# Refining a minibinder against a cyclic nucleotide-binding domain

The target is a cyclic nucleotide-binding domain-containing protein from Anaerolineae: MPAAAHSSSERRGEKPMTIISLLKKADILNGLSESQLEKVAGLWREQTCNTDDIIFKENDASSELYLIQDGLVEITLSVPEPGTERSIVTLGKGQIFGEMALVDEGPRSASARCIADGTRLWVAERADFISLCEEDTSIGFTVMKNIAADLSFKLRLINLTRKEPG

The starting minibinder has 76 residues: SDDDDDDDADELLEEAIDLADELLERNPDGPEGGAFKALKLALKFAAKQGNKDPEYAEWAFEVFKFLKEYKAAQQQ

Backbone model:
């Protein structure tokens, strides 16, 4: 009887879903061919986390991006009140976070915290991803285009929220 | 298809990169800065392709138009 009192996933002898199936669902990889997805799939290593584990903190040096295989991650910003953070978004299976590492080398603009026990992540180094983008520039084009589209869409939503009638 | 059209597409990409740089200088932080940096990188990767696929030129034109519209809206 474990003292922790929560059940952990038991391996059932079933093979895990391939990372390629998951990469096909990732928004920033939308439009890559099967052969390009196979190249991207080679960049990742597994990592796990549990509730309240910090994946990275606001202002940390940025060198990795993450893909959620299973579980939940919360993106937060610090607020002036000590020990308090504002939740921005919760991310789940198939979603990528930390992808701003691909765009600039600046510090993390937010914190990422694990909020489900047994969360499974795939982790890729920025340097490895950028090297692939330079080797196959259509991967680079597609990925950056998708990131830019997402950010541009958010800019439009902010403008609509400012003008939203009551 | 294989004449001066390639040079025109390269010029469009360069103009779009220059405009993205201008807007990045005016809006270096926050979501705007991130968007302009990402657009600039995408345009640079498209340029490295040698711009062989018409899809890149079409996309670059849409980016250029978006950036022009954004710049005009900021001047209101």
């Amino acid at each position: 009887m474990p003292a922790a009192a929560h059940s952990s996933s038991e391996r059932r002898g079933e093979k895990p879903m391939t990372i390629i199936s998951l990469l096909k669902k990732a928004d920033i990889l939308n439009g890559l061919s099967e052969s390009q997805l196979e190249k991207v799939a080679g960049l990742w290593r597994e990592q796990t986390c549990n509730t309240d584990d910090i994946i990275f903190k606001e202002n940390d040096a940025s060198s990795e991006l993450y893909l959620i295989q299973d579980g939940l991650v919360e993106i937060t910003l610090s607020v002036p009140e000590p020990g308090t953070e504002r939740s921005i978004v919760t991310l789940g299976k198939g979603q990528i976070f930390g992808e701003m590492a691909l765009v600039d080398e600046g510090p993390r603009s937010a914190s990422a915290r694990c909020i489900a026990d047994g969360t499974r992540l795939w982790v890729a180094e920025r340097a490895d991803f950028i090297s692939l983008c330079e080797e196959d520039t259509s991967i680079g084009f597609t990925v950056m285009k998708n990131i830019a589209a997402d950010l541009s869409f958010k800019l439009r939503l902010i403008n609509l929220t400012r003008k939203e009638p009551g | 298809s294989d004449d001066d059209d390639d040079d025109d597409a390269d010029e469009l990409l360069e103009e779009a990169i220059d405009l993205a740089d201008e807007l990045l200088e005016r809006n270096p932080d926050g979501p705007e800065g991130g968007a302009f940096k990402a657009l600039k990188l995408a345009l640079k990767f498209a340029a490295k392709q040698g711009n062989k696929d018409p899809e890149y030129a079409e996309w670059a034109f849409e980016v250029f138009k978006f950036l022009k519209e954004y710049k005009a809206a900021q001047q209101q």

The site is mostly helical. Its nonpolar residues include Val103, Phe141, Met144, Ala148, Leu151 and Leu155, interspersed with charged ones such as Asp104, Glu134 and Lys145. The binder meets it mainly through its second and third helices. Below, residues numbered 100 or higher belong to the target, and lower numbers to the binder.

All structures and binding changes here are computed predictions, not laboratory observations. Each design is built on and compared with the parent, the best design so far.

## Glutamate 32 to phenylalanine, alanine 46 to tryptophan

When these substitutions are introduced, the predicted complex is weaker. Position 32 still rests on Leu155 and position 46 on Phe141, so the aromatic rings find no new partners. Binder Glu62 gains a salt bridge to Arg156, and the contacts leave the loss unexplained.

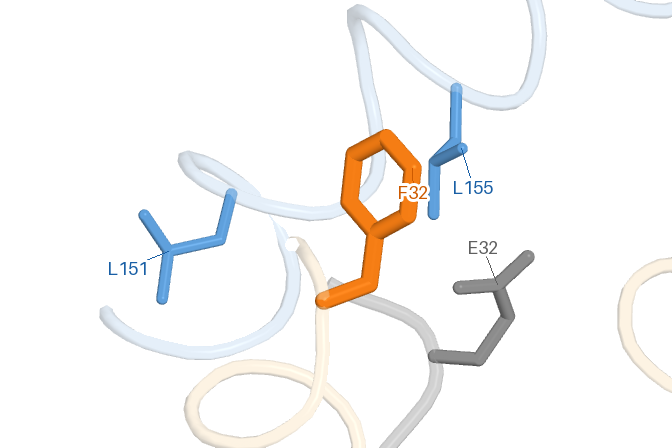
Glutamate 32 to phenylalanine near target Leu151 and Leu155, with the old side chain gray, the new one orange and target residues blue. These views use one predicted model apiece and draw its polar contacts as dashes; the text goes by what most predictions agree on, which may be fewer bonds.

## Phenylalanine 66 to histidine

Predicted binding for this variant shows a loss relative to the parent. Phe66, in the third helix, lies against Arg156, whereas histidine only grazes it. The smaller, more polar ring probably covers the arginine less well.

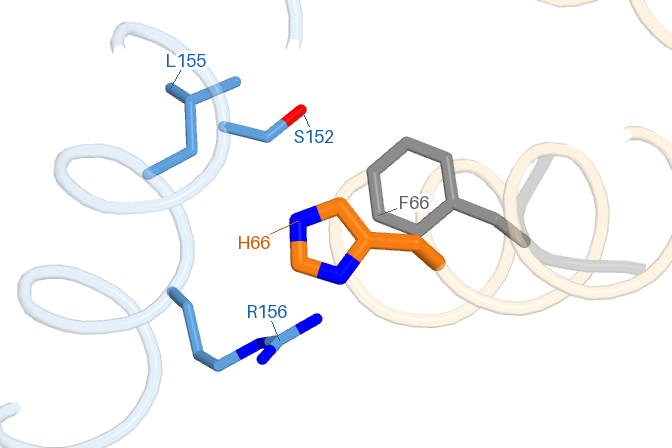
Phenylalanine 66 to histidine beside target Ser152, Leu155 and Arg156.

## Proline 31 to leucine

The computed effect on binding is favorable. Pro31, in the second helix, only brushes Leu155 and Ile158. Leucine settles against both and reaches Leu151 and Lys154, probably burying more of this largely nonpolar patch. This design becomes the parent.

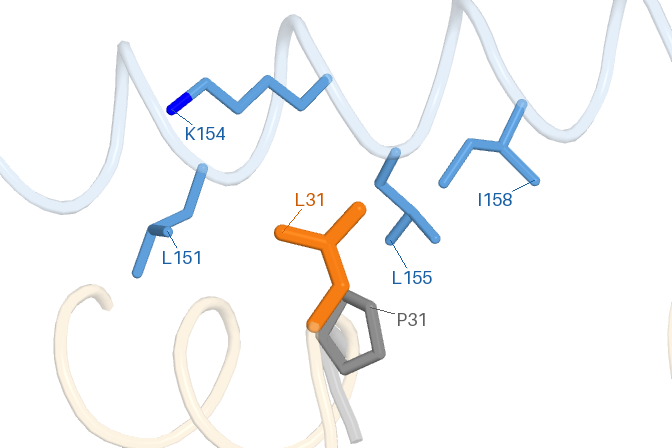
Proline 31 to leucine with target Leu151, Lys154, Leu155 and Ile158.

## Glycine 34 to asparagine, lysine 44 to glutamine

This variant is predicted to bind more strongly. Gly34 hardly reaches Met100, Val103 and Leu151, while asparagine supplies a side chain that sits against Met100. Position 44 makes no lasting target contact either way. Elsewhere, Phe66 gains Leu155 and Ala42 loses Lys145. Filling space at 34 may help, but the two effects cannot be separated. Both substitutions are carried forward.

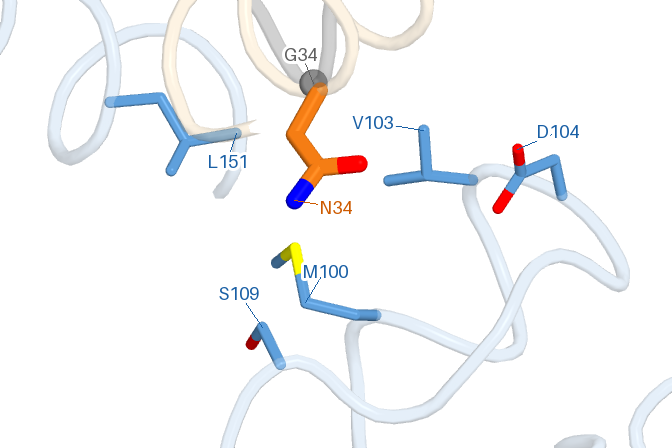
Glycine 34 to asparagine near target Met100, Val103, Asp104 and Leu151.

## Phenylalanine 36 to serine, leucine 39 to lysine

The variant is predicted to bind far less strongly than the parent. Phe36 and Leu39 cover Leu155 and Ala148, respectively, but the variant has no reliable bound arrangement from which to read new contacts. Placing a hydroxyl and a charge against nonpolar surface is a plausible cause.

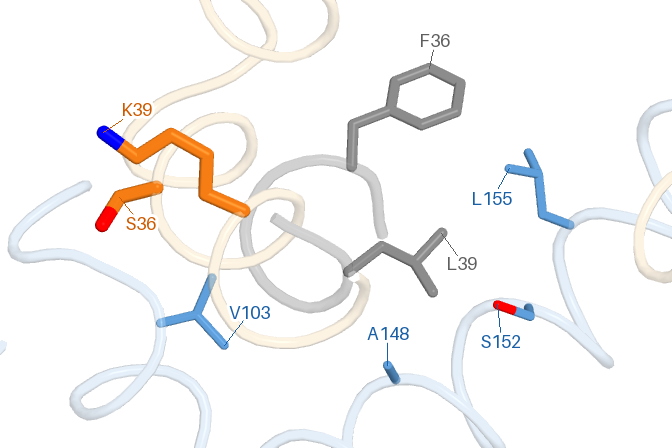
Phenylalanine 36 to serine and leucine 39 to lysine, overlaid on the parent's pose near target Ala148 and Leu155.

## Leucine 41 to phenylalanine, tryptophan 59 to leucine

With this pair, the modelled complex is much weaker. Position 41 keeps Val103 and Met144, and position 59 keeps Phe141 and Lys145, although Lys37 stops packing against Asp104. Leucine may cover less than tryptophan's broad ring, or phenylalanine may fit poorly, but the contacts do not settle it.

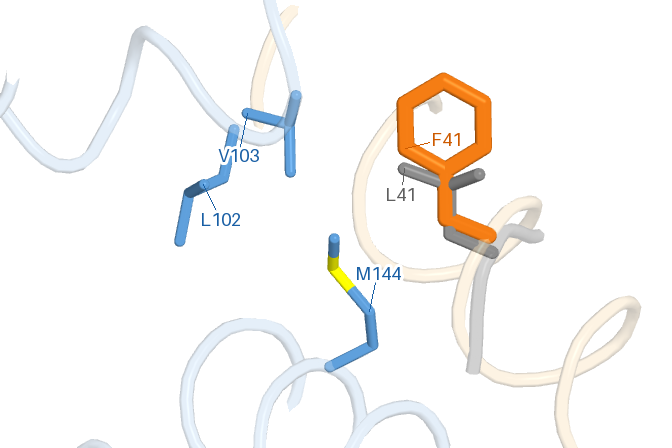
Leucine 41 to phenylalanine beside target Leu102, Val103 and Met144.

## Glutamate 32 to threonine, phenylalanine 45 to leucine

The prediction is a large loss relative to the parent. Phe45 spans Cys133, Glu134, Thr137, Gly140, Phe141 and Met144. Leucine gives up Cys133 and Glu134, suggesting that it underfills this surface. Thr32 retains the contact with Leu155, but neighboring Leu31 loses it, so either substitution may contribute.

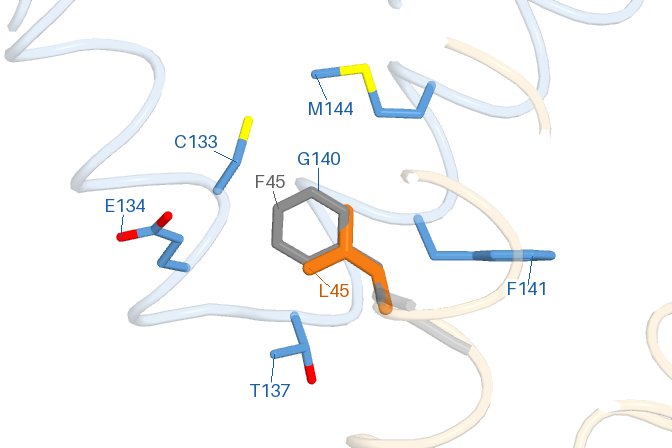
Phenylalanine 45 to leucine among target Cys133, Glu134, Thr137, Phe141 and Met144.

## Phenylalanine 66 to asparagine

The predicted effect on binding is unfavorable. In this parent, Phe66 lies against Ser152, Leu155 and Arg156, while asparagine keeps only a glancing contact with Arg156. As with histidine, a smaller polar side chain seems a poor replacement for the phenyl ring.

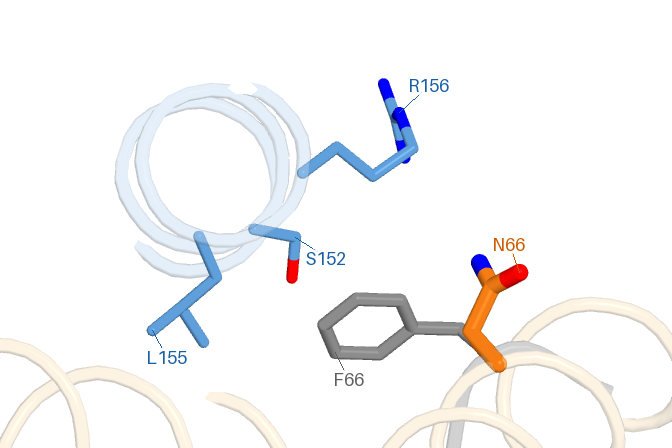
Phenylalanine 66 to asparagine beside target Ser152, Leu155 and Arg156.

## Asparagine 34 to methionine, tryptophan 59 to leucine

This variant is expected to bind much less strongly. Methionine keeps Met100 and adds Val103, and Leu59 still meets Phe141 and Lys145, so no lost partner explains the result. Both designs containing Leu59 fare badly, which points to the missing tryptophan, though neither isolates it.

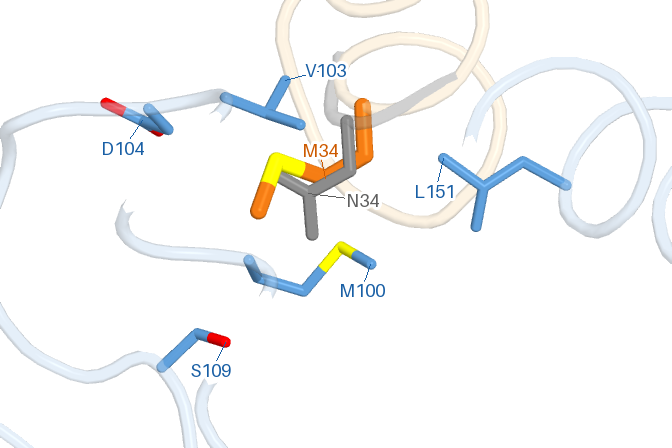
Asparagine 34 to methionine near target Met100, Val103 and Leu151.

## Alanine 35 to leucine, glutamine 49 to alanine, asparagine 51 to aspartate

In the prediction, this variant binds more strongly than the parent. Ala35 touches Leu151 and Leu155, whereas leucine meets Ala148, Leu151 and Ser152. Asn34 also gains Leu151.

In the loop, Gln49 packs against Thr137 and Ser138 and hydrogen-bonds to the Thr137 backbone, while alanine merely skims Thr137. Position 51 has no persistent contact in either form. Phe36 and Phe66 lose Leu155, and Lys48 loses Thr137. Better filling at 35 may outweigh these losses, but it is not tested alone. All three substitutions pass into the new parent.

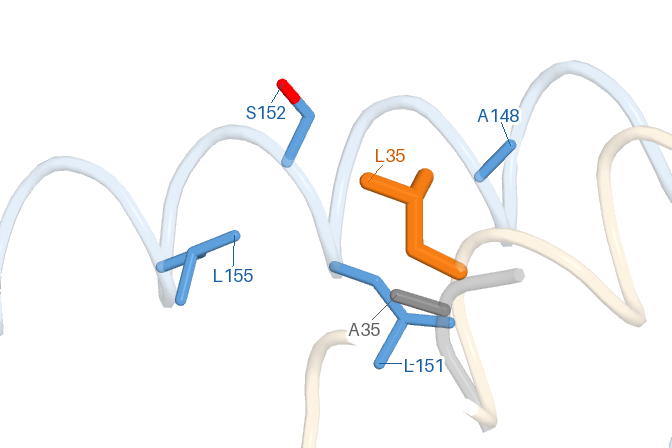
Alanine 35 to leucine with target Ala148, Leu151, Ser152 and Leu155.

## Glutamate 32 to isoleucine, alanine 42 to leucine, alanine 49 to leucine

When these are introduced, the computed complex is far weaker. Ile32 stays on Leu155, Leu42 adds Phe141 and Lys145 to alanine's contact with Met144, and Leu49 reaches Thr137, Ser138 and Phe141. Leu35 gains Leu155, but Leu31 loses Ile158 and Phe45 loses Glu134. The added bulk may push established contacts out of place.

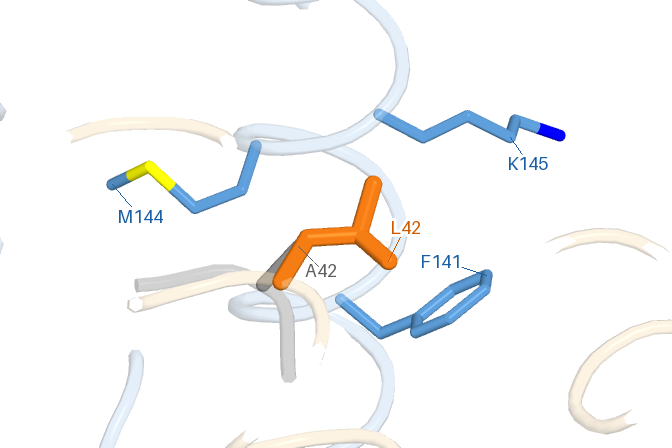
Alanine 42 to leucine beside target Phe141, Met144 and Lys145.

## Phenylalanine 45 to valine

Predicted binding shows a large loss against the parent. Valine keeps Thr137, Gly140 and Phe141 but falls short of Cys133, Glu134 and Met144. This lone substitution shows that nonpolar character is not enough here, and the ring's reach probably matters.

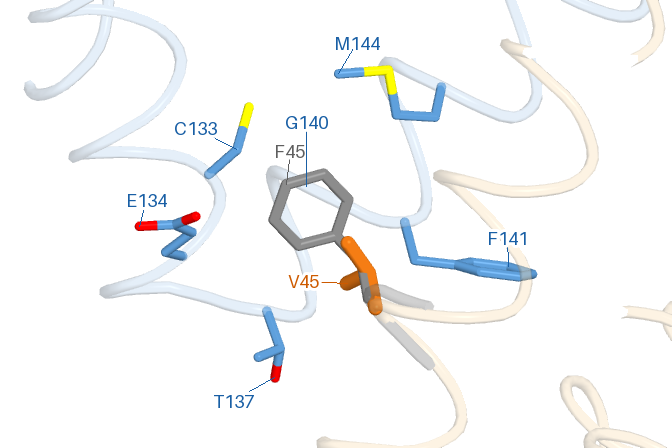
Phenylalanine 45 to valine among target Cys133, Glu134, Thr137, Phe141 and Met144.

## Lysine 37 to asparagine, leucine 41 to tryptophan, alanine 46 to lysine

The modelled effect on binding is unfavorable. Asn37 keeps Val103 but loses lysine's packing and salt bridge with Asp104. Trp41 adds Ile130 to Val103 and Met144, and Lys46 stays against Phe141. Meanwhile, Glu55 loses its salt bridge to Lys145, and Tyr56 leaves Phe141. The broken charge pairs may contribute, though no single substitution can be blamed.

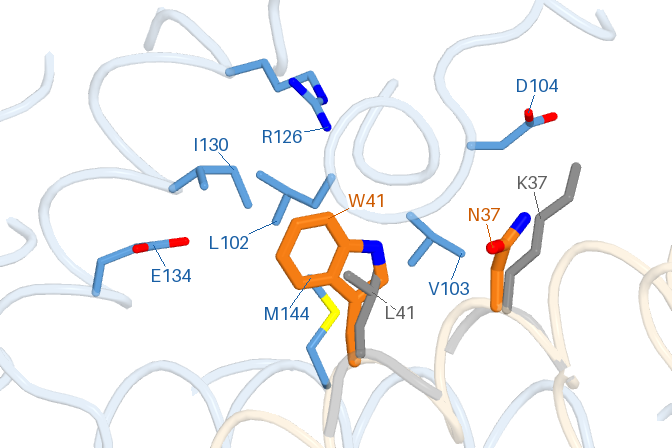
Leucine 41 to tryptophan and lysine 37 to asparagine near target Val103, Asp104, Ile130 and Met144.

## Aspartate 29 to asparagine

This variant is predicted to bind about as strongly as the parent. Neither side chain at this loop position makes a lasting target contact, which probably explains why removing the charge matters little. The parent is kept.

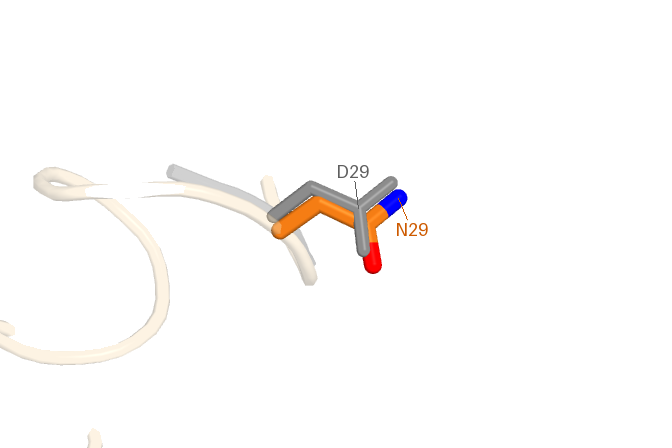
Aspartate 29 to asparagine, with no target residue near enough to draw.

## Asparagine 34 to aspartate, phenylalanine 45 to isoleucine, tyrosine 56 to alanine

The variant's predicted binding is far weaker than the parent's. Asp34 keeps Met100 and Leu151 but brings a negative charge close to Asp104. Ile45, like valine, loses Cys133, Glu134 and Met144. Ala56 scarcely reaches Phe141, which tyrosine covers. Repulsion and lost aromatic packing could both contribute.

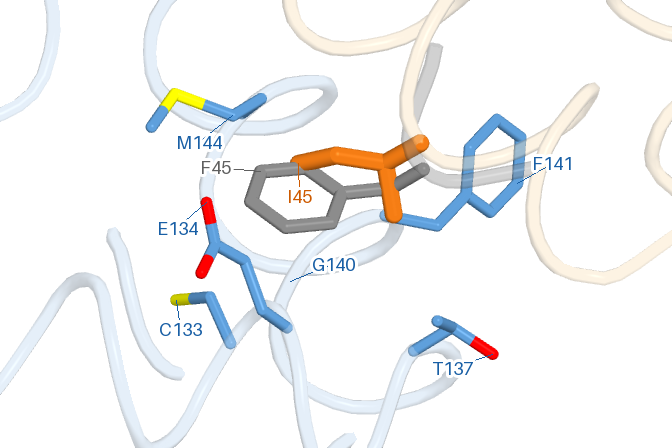
Phenylalanine 45 to isoleucine among target Cys133, Glu134, Thr137, Phe141 and Met144.

## Alanine 42 to leucine

With this substitution alone, the predicted complex is much weaker. Leucine again extends from Met144 to Phe141 and Lys145. Lys48 gains Thr137, but Ala38 loses Val103. The gap at 42 seems to have little spare room, so extra contacts may signal crowding. This could also account for the earlier loss with Leu42.

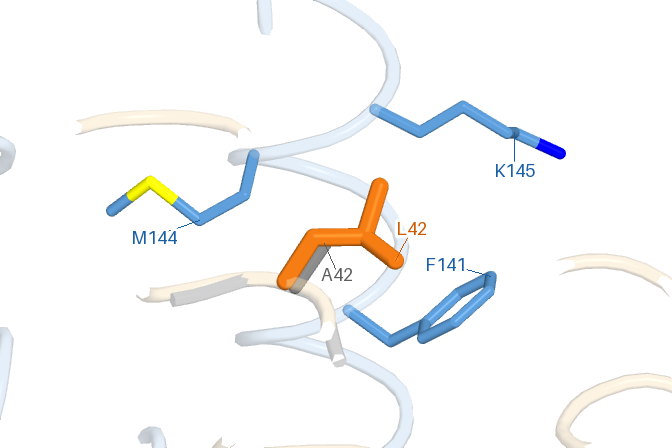
Alanine 42 to leucine against target Phe141, Met144 and Lys145.

## The final design

The best design combines proline 31 to leucine, glycine 34 to asparagine, alanine 35 to leucine, lysine 44 to glutamine, glutamine 49 to alanine and asparagine 51 to aspartate. It is predicted to bind far better than the start, with a confidently modelled interface.

Its sequence is: SDDDDDDDADELLEEAIDLADELLERNPDGLEGNLFKALKLALQFAAKAGDKDPEYAEWAFEVFKFLKEYKAAQQQ

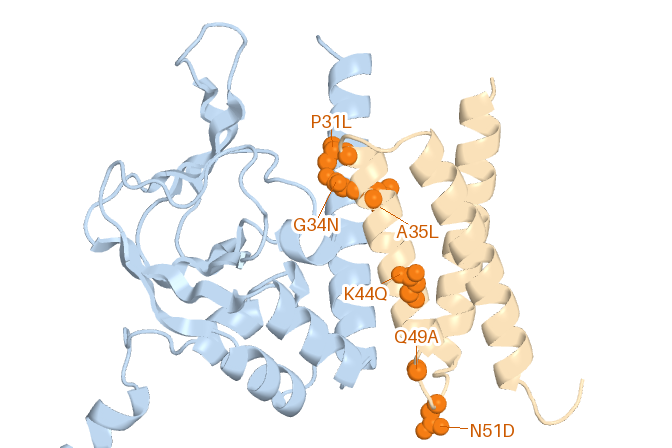
The final complex, with the target pale blue, the binder pale orange and side chains that differ from the start as orange spheres.

## What this target wants

The predictions favor a largely nonpolar second helix with side chains sized to their surroundings. The clearest evidence supports leucine at 31 near Leu155 and Ile158, alanine at 42 against Met144, and phenylalanine at 45 reaching from Cys133 to Met144. Asn34 and Leu35 appear to suit the surface around Met100 and Leu151, although each arrives with other substitutions.

On the third helix, the predictions favor Phe66 over smaller polar residues and, less certainly, Tyr56 and Trp59 against Phe141. The final interface also pairs binder Lys37, Lys48 and Glu55 with target Asp104, Glu134 and Lys145, respectively.

The predictions argue against shrinking 45 or enlarging 42 to leucine. Combined substitutions also suggest avoiding polar replacements at 36 and 39, and a negative charge at 34 beside Asp104.